Design review of a minibinder against a Bacillota isochorismatase-like protein

A loop tyrosine marked the binding site on the target, an isochorismatase-like domain-containing protein from Bacillota. It shared a surface, built mostly from loops, with hydrophobic side chains and arginines.

Target sequence: MKIENSIFLLLDMQERLVPAMYEKEKLEKSTEILLKGMNELSIPVIYTEQYPKGLGNTIDSLKKELKDAKYFSKVEFSAFDTIKEEILKLKDKSRDCVIVSGAETHICVYQTIRALIENGFKVYVPFETVGSRSRCNIENGLSLIRELGASVTNVETILFDLIKTSKHESFKAISTLIK

Starting sequence of the 67-residue minibinder: GRERDRREAVRLYDEVLALAARRPEKVTGDIGALLWAFWYLNDNNSLTAEEYREFAAELRKIRALLQ

A model of the two together, with the target as the first chain:
């Protein structure tokens, strides 16, 4: 994967969902690190909220990093139909690799990844940045996601795979995020 | 108090689910989203007394639409 062919898609990291997630502090922190990395590398960011009237907005720690991101709200579990026009426009500009993070792993994340793969995208999921209310649903959701053909990775691996070399202009910034 | 408000909202929720099963063509995406949000937040014990009353009000509106 390359910086120039990547999109970051952040799903439903909302005020009424995140507090119920298994290991929510690790989920929030890892997602914040990845999102800061995406912004450092100027990777386009799309984010979604499920029924924000009832489930609240994206949590504050992430919202600070989403000021320039494309926002969508949805009532369907899969985000694909909601974001379709925007993500296909990016694919037409040769961005066909999607990094997916968010909640819940076995519901919105799984269904969105299925639709992305069916529509010709390559999908990468850093495991620290997806969550569900139970560990079992995270583990089973990741198993289903692998079976779809997505690459389950981690935050450090994907950030270093994007920059390729310690000579990259963003190396110091990226390695400081991970330290 | 909160328990009384919870019982009323859950009662309305159950009524709306039964109506939705009989009238699936009337269940919009917004109705489905509200029903899921109520279930999710109630299951996680995440609702205050006021929030139960707010959901009950919305559930009454949905009940009227589905009858």

All structures and outcomes described here came from computational prediction of the interface, and none was measured.

In the starting model, the binder's second helix laid Ala33, Leu34 and Ala37 against that tyrosine, target Tyr51. Binder Trp36, Tyr40 and Leu41 extended the packing, and binder Asp43 formed a salt bridge with target Arg133. Target Arg16 made a hydrogen bond to the backbone of binder Ser46 and a salt bridge with binder Glu51. Each step edited the running best, initially the starting design, and was compared with it.

Step 1. Tyr40Gln replaced a binder ring that had rested against target Leu17, Glu104 and Arg133. The predicted binding verdict on Tyr40Gln was that it worsened the design, and the edit was dropped. The variant could not be placed reliably on the target. Glutamine, being flexible and polar, probably lacked the broad face needed to cover a leucine and the stem of an arginine.

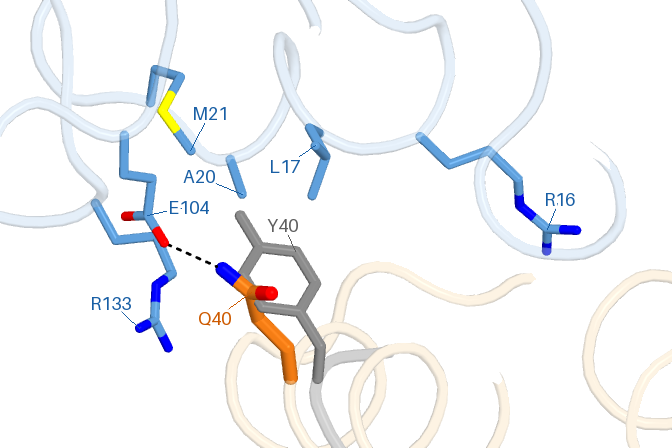
Binder edit Tyr40Gln, with the old side chain in gray, the new one in orange, and target residues including Leu17, Glu104 and Arg133 in blue. Each close-up shows one of several predicted models, with close polar atoms joined by dashes; the text counts only contacts that most of the models share.

Step 2. Asp30Gln, Leu41Glu, Leu47Phe and Glu58Tyr were made together. Binder Leu41 had packed against target Arg16 and Leu55, while binder Asp30 had grazed target Tyr51 and Val75, binder Leu47 target Arg16, and binder Glu58 target Lys53. The set was expected to lower affinity for the target and was not kept. No dependable binding arrangement emerged. A charge beside target Leu55 was a plausible cost, but no edit was isolated.

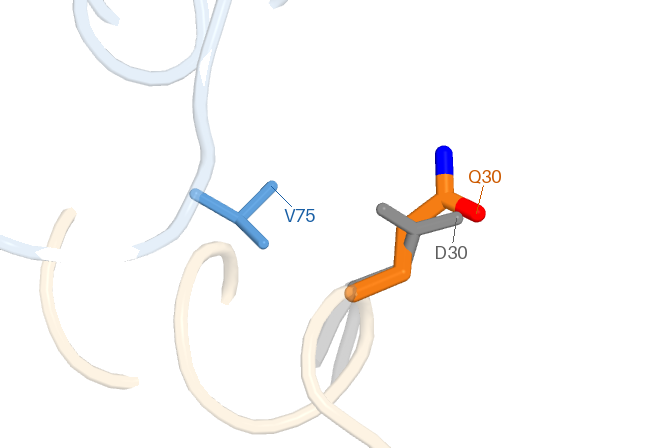
Asp30Gln near target Val75, with the variant laid onto the earlier design's pose.

Step 3. Leu47Asp changed a binder loop residue that had only brushed target Arg16. With Leu47Asp in place, predicted binding fell, so leucine stayed. The binder's position became uncertain. Although an acid near an arginine can pair with it, this one may have disturbed the loop or repelled binder Glu51, the arginine's existing partner.

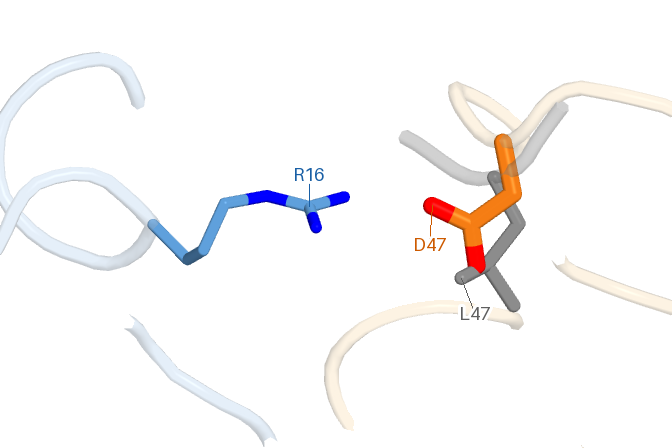
Leu47Asp near target Arg16, with the variant overlaid on the earlier design's pose.

Step 4. Tyr40His put a different ring where the binder's tyrosine had met target Leu17, Glu104 and Arg133. The computed verdict was weaker binding, and tyrosine remained. The model was too uncertain to show new contacts. Taken with the glutamine result, this suggested that the patch needed a larger, less polar ring than histidine offered.

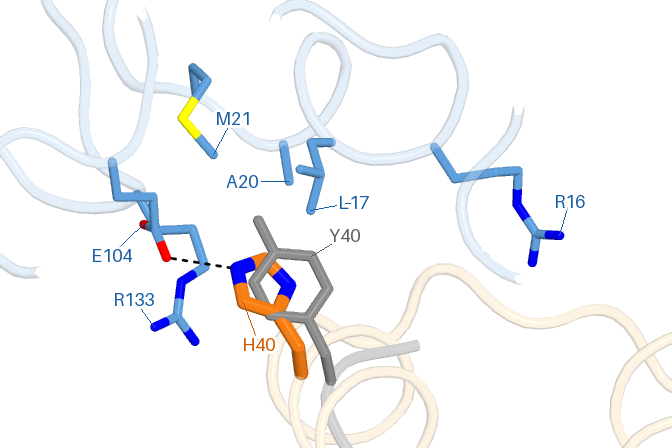
Tyr40His among target Leu17, Ala20, Met21, Glu104 and Arg133.

Step 5. Gly29Leu added a side chain in the binder's second helix, where glycine had skimmed target Val75. The edit was expected to reduce affinity and was set aside. No trustworthy complex was obtained. A glycine lets a helix approach its partner closely, and leucine may have obstructed that approach.

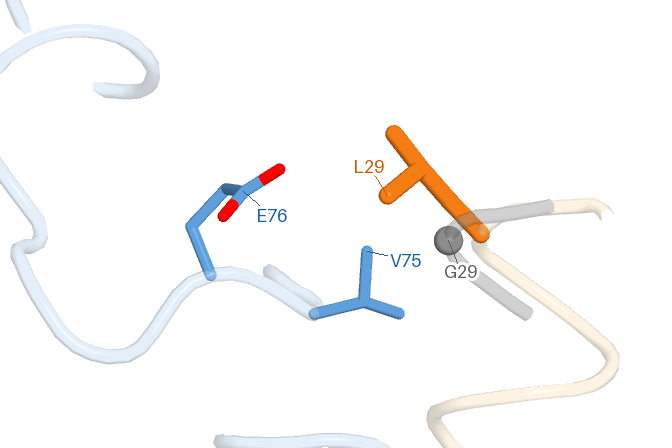
Gly29Leu beside target Val75 and Glu76.

Step 6. Asp30Gly, Ala33Met, Leu34Arg and Leu41Lys all altered the second helix. Binder Ala33 and, faintly, Asp30 had touched target Tyr51 and Val75; binder Leu34 had met target Tyr51, and binder Leu41 target Arg16 and Leu55. With these edits in place, modelled binding fell, and the start remained the running best. The variant had no clear placement. Crowding at position 33 or charges replacing the leucines could each have contributed.

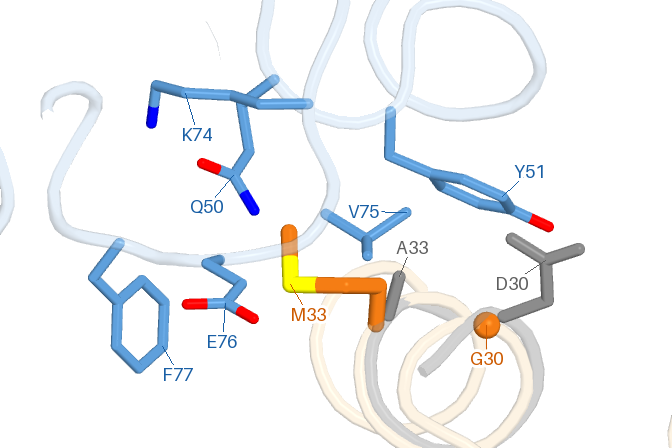
Ala33Met and Asp30Gly near target Tyr51, Val75 and Phe77, with the variant superimposed on the earlier design's pose.

Step 7. Glu58Ser shortened a residue in the binder's third helix that had just reached target Lys53. The predicted verdict was steady binding, and the edit was not carried forward. Serine made no lasting contact with the target. The opposite charges had probably been too loosely associated to contribute much.

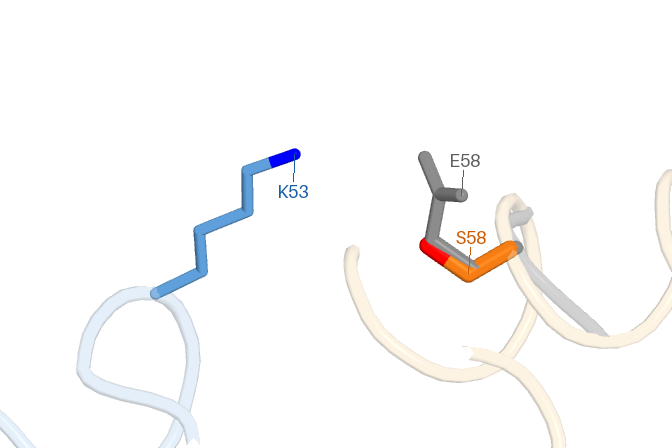
Glu58Ser with target Lys53.

Step 8. Phe55Tyr added a hydroxyl to a ring in the binder's third helix that had made no consistent target contact. The edit was expected to raise affinity, and the variant became the running best. The tyrosine lightly touched target Gly54. Its longer reach and polar tip may have suited the backbone of that loop, though so faint a contact did not fully explain the gain.

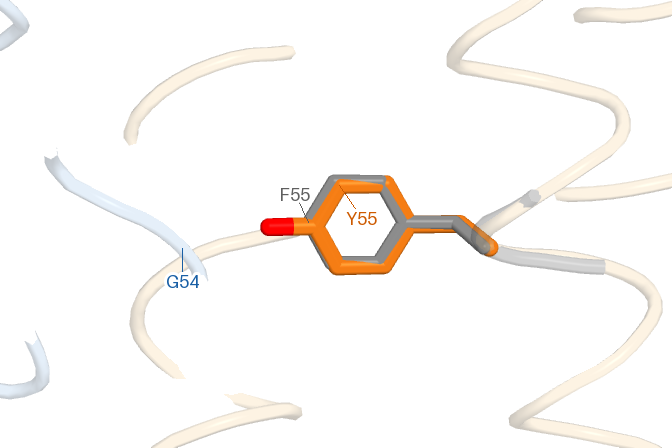
Phe55Tyr with target Gly54.

Step 9. Gly29Phe placed a ring where the binder's glycine had glanced off target Val75. With Gly29Phe in place, predicted binding dropped, and glycine was retained. The ring packed against target Val75 and Glu76, but binder Leu34 lost its contact with target Tyr51. As with leucine here, the added bulk probably held the helix away from the surface.

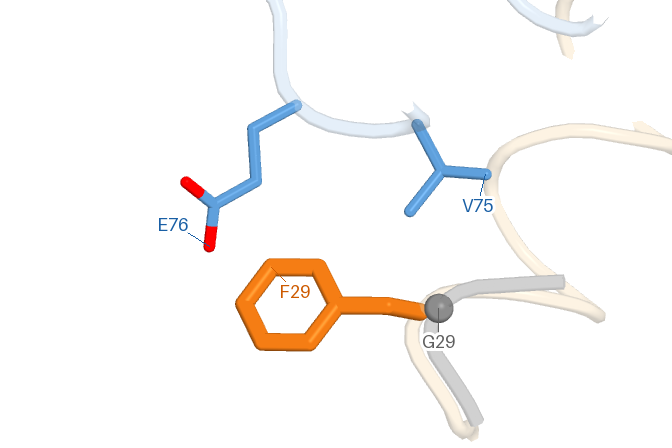
Gly29Phe beside target Val75 and Glu76.

Step 10. Ala33Phe, Leu34Arg, Trp36Tyr and Trp39Gln came as a group. Binder Ala33 had sat against target Tyr51 and Val75, binder Leu34 against target Tyr51, and binder Trp36 against target Leu55 and Phe77; binder Trp39 had grazed target Arg133. The computed binding verdict was far worse, and the group was discarded. No reliable contacts could be read. Bulk and charge around target Tyr51 were likely causes, although the edits could not be separated.

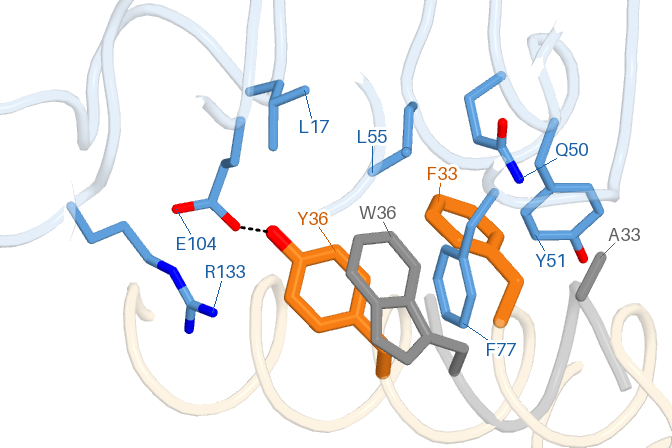
Ala33Phe and Trp36Tyr among target residues including Tyr51, Leu55 and Phe77.

Step 11. Ala37Tyr enlarged a binder residue nestled against target Tyr51 and Leu55. The edit was expected to lower affinity sharply, so alanine stayed. The prediction gave no convincing complex. The space apparently fitted a methyl group, and a tyrosine ring probably kept the helix from seating.

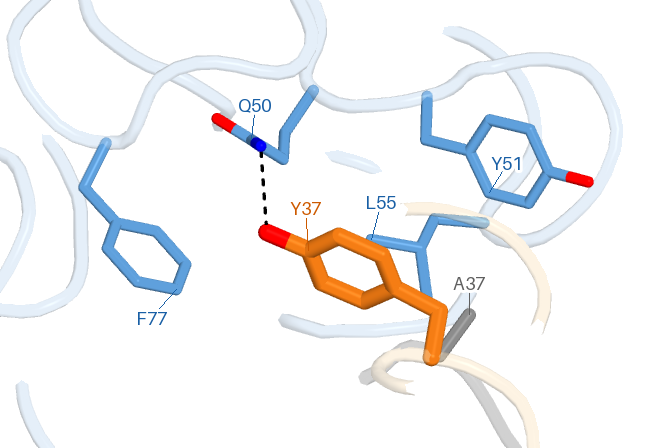
Ala37Tyr with target Gln50, Tyr51, Leu55 and Phe77.

Step 12. Asp30Glu lengthened a binder acid that had made only marginal contact with target Tyr51 and Val75. With Asp30Glu in place, predicted binding rose, and the edit joined Phe55Tyr in the running best. Glutamate packed against target Tyr51, while binder Tyr40 lost its packing with target Glu104. The extra methylene probably reached the target's ring while preserving the charge.

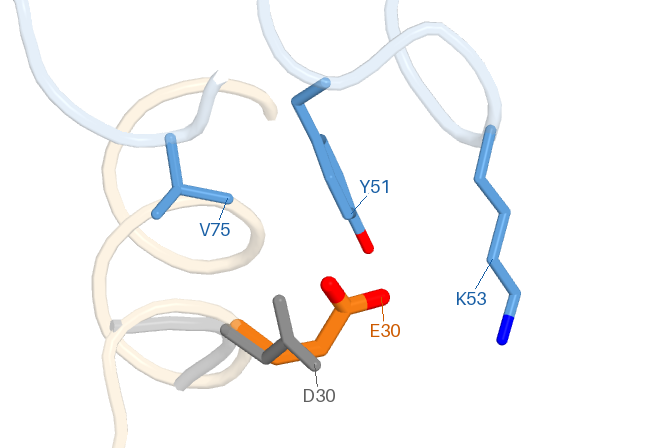
Asp30Glu with target Tyr51, Lys53 and Val75.

Step 13. Leu34Met exchanged a branched binder side chain lying on target Tyr51 for an unbranched one. The modelled verdict was little change in binding, and leucine was kept. Methionine met the same ring, suggesting that either medium-sized hydrophobic residue could serve.

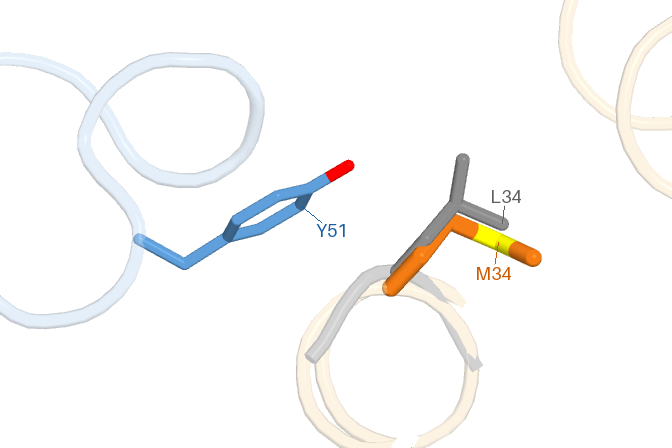
Leu34Met with target Tyr51.

Step 14. Asn44Thr changed the end of the binder's second helix, where asparagine had leaned on target Ala20. The edit was expected to increase affinity and entered the running best. Threonine kept that contact, and binder Tyr40 now packed against target Ala20 too. A compact side chain bearing a methyl group probably matched the alanine better than an amide had.

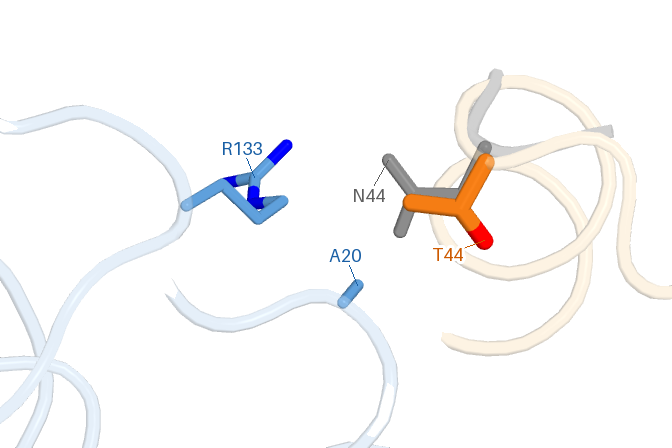
Asn44Thr with target Ala20 and Arg133.

Step 15. Thr44Tyr put a ring at the same binder position, where threonine had rested on target Ala20. With Thr44Tyr in place, computed binding fell, so threonine remained. Tyrosine packed against target Pro19 and Ala20 and hydrogen-bonded to their backbone, but binder Asp43 lost its salt bridge to target Arg133. The large ring may have gained its contacts by shifting the neighbouring interface.

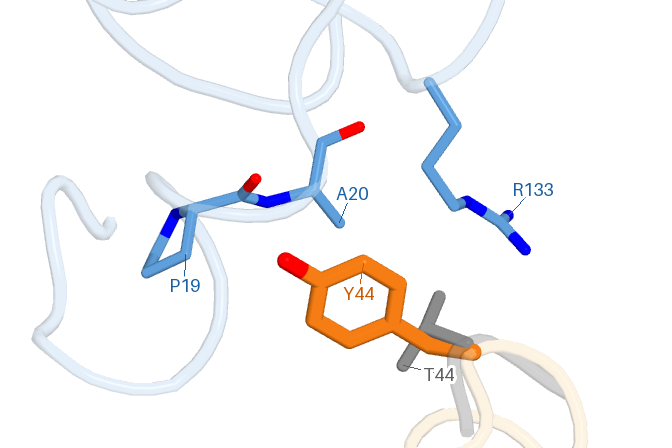
Thr44Tyr with target Pro19, Ala20 and Arg133.

Step 16. Leu17Met, Tyr40Phe, Leu47Ala and Glu50Ala were combined in the binder. Its Tyr40 had packed against target Leu17, Ala20 and Arg133 and hydrogen-bonded to that leucine's backbone. Binder Leu47 had brushed target Arg16, while the binder's own Leu17 and Glu50 had no stable target contacts. The predicted verdict was level binding, and none of the edits was kept. Phenylalanine gave up the hydrogen bond but added target Met21, the other new residues made no persistent contact, and binder Leu41 lost its packing with target Leu55. Gains and losses may have cancelled, but neither the hydroxyl nor binder Leu47 appeared essential.

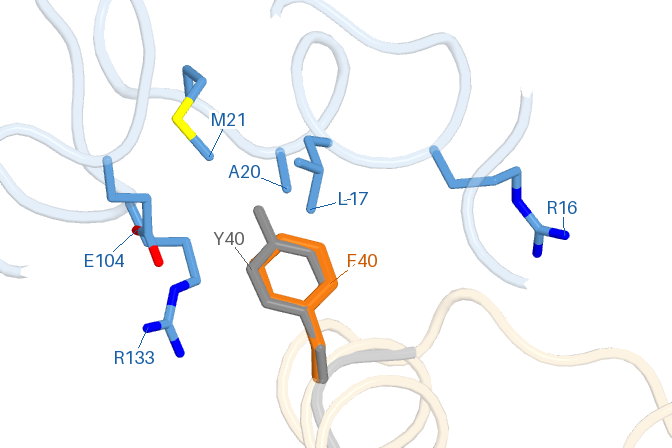
Tyr40Phe among target Leu17, Ala20, Met21 and Arg133.

Step 17. Trp36Tyr, Tyr40Phe, Asp43Ser and Asn45Gly were made together. Binder Trp36 had covered target Leu17, Leu55 and Phe77, and binder Tyr40 had the contacts just described. Binder Asp43 had paired with target Arg133, while binder Asn45 had no regular partner on the target. The set was expected to raise affinity and became the running best. Binder Tyr36 retained target Leu55 and Phe77, and binder Phe40 met target Leu17, Ala20, Met21 and Arg133. The serine only grazed that arginine, and the glycine held no contact. Better-fitting rings or an easier turn through glycine may have outweighed the lost salt bridge, but no single edit could be credited.

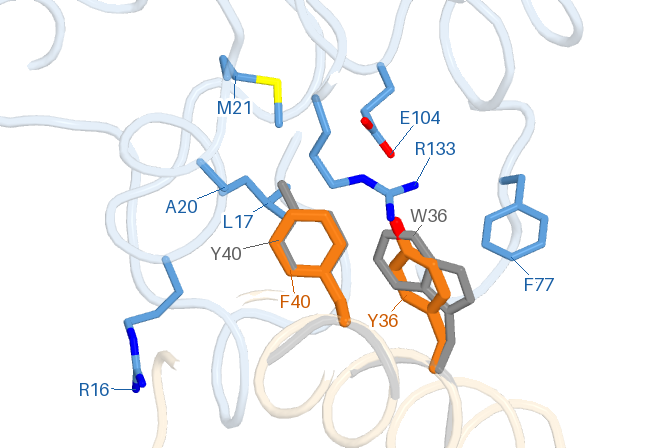
Tyr40Phe and Trp36Tyr among target Leu17, Ala20, Met21, Phe77 and Arg133.

Step 18. Ala33Met, Tyr36Trp, Thr44Trp and Glu51Gln spanned the interface. Binder Ala33 had contacted target Tyr51 and Val75, binder Tyr36 target Leu55 and Phe77, and binder Thr44 target Ala20; binder Glu51 had formed the salt bridge to target Arg16. With these edits in place, predicted binding fell steeply, and the running best stood. The binder's placement was unresolved. Crowding at positions 33 and 44 and removal of the charge were plausible causes, whereas tryptophan at 36 had been accommodated before.

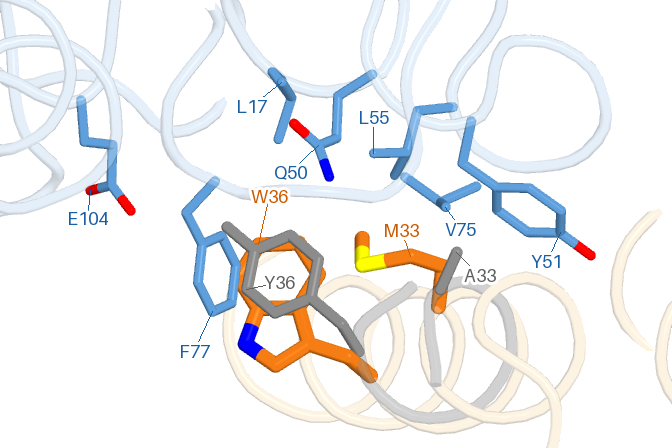
Ala33Met and Tyr36Trp among target Tyr51, Leu55, Val75 and Phe77.

The overall best was the design from step 17, carrying Asp30Glu, Trp36Tyr, Tyr40Phe, Asp43Ser, Asn44Thr, Asn45Gly and Phe55Tyr. It was predicted to bind far better than the start, and its interface was modelled with confidence.

Final sequence: GRERDRREAVRLYDEVLALAARRPEKVTGEIGALLYAFWFLNSTGSLTAEEYREYAAELRKIRALLQ

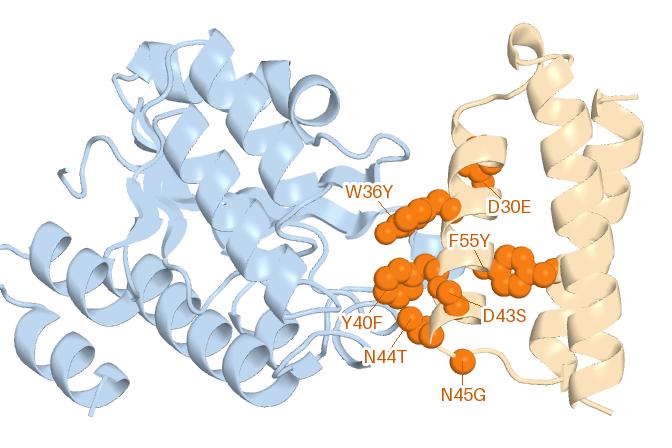
The final complex, with the target in pale blue, the binder in pale orange, and side chains that differ from the start as orange spheres.

The predictions favored a closely seated second helix, with small residues at binder positions 29, 33 and 37, and with glutamate at 30 and leucine or methionine at 34 against target Tyr51. They favored an aromatic residue at binder position 36 over target Leu55 and Phe77, phenylalanine or tyrosine at 40 by target Leu17 and Arg133, compact threonine at 44 on target Ala20, and tyrosine at 55 near target Gly54. The best model also had binder Trp39 against target Arg133 and binder Leu41, Glu51 and the Ser46 backbone around target Arg16, although none of these was tested alone.

The predictions disfavored bulk at binder positions 29, 37 and 44, even where it added contacts, along with smaller polar residues at 40 and aspartate at 47. Large residues at 33, charges at 34 or 41 and loss of the acid at 51 also looked best avoided, on the weaker evidence of combined edits.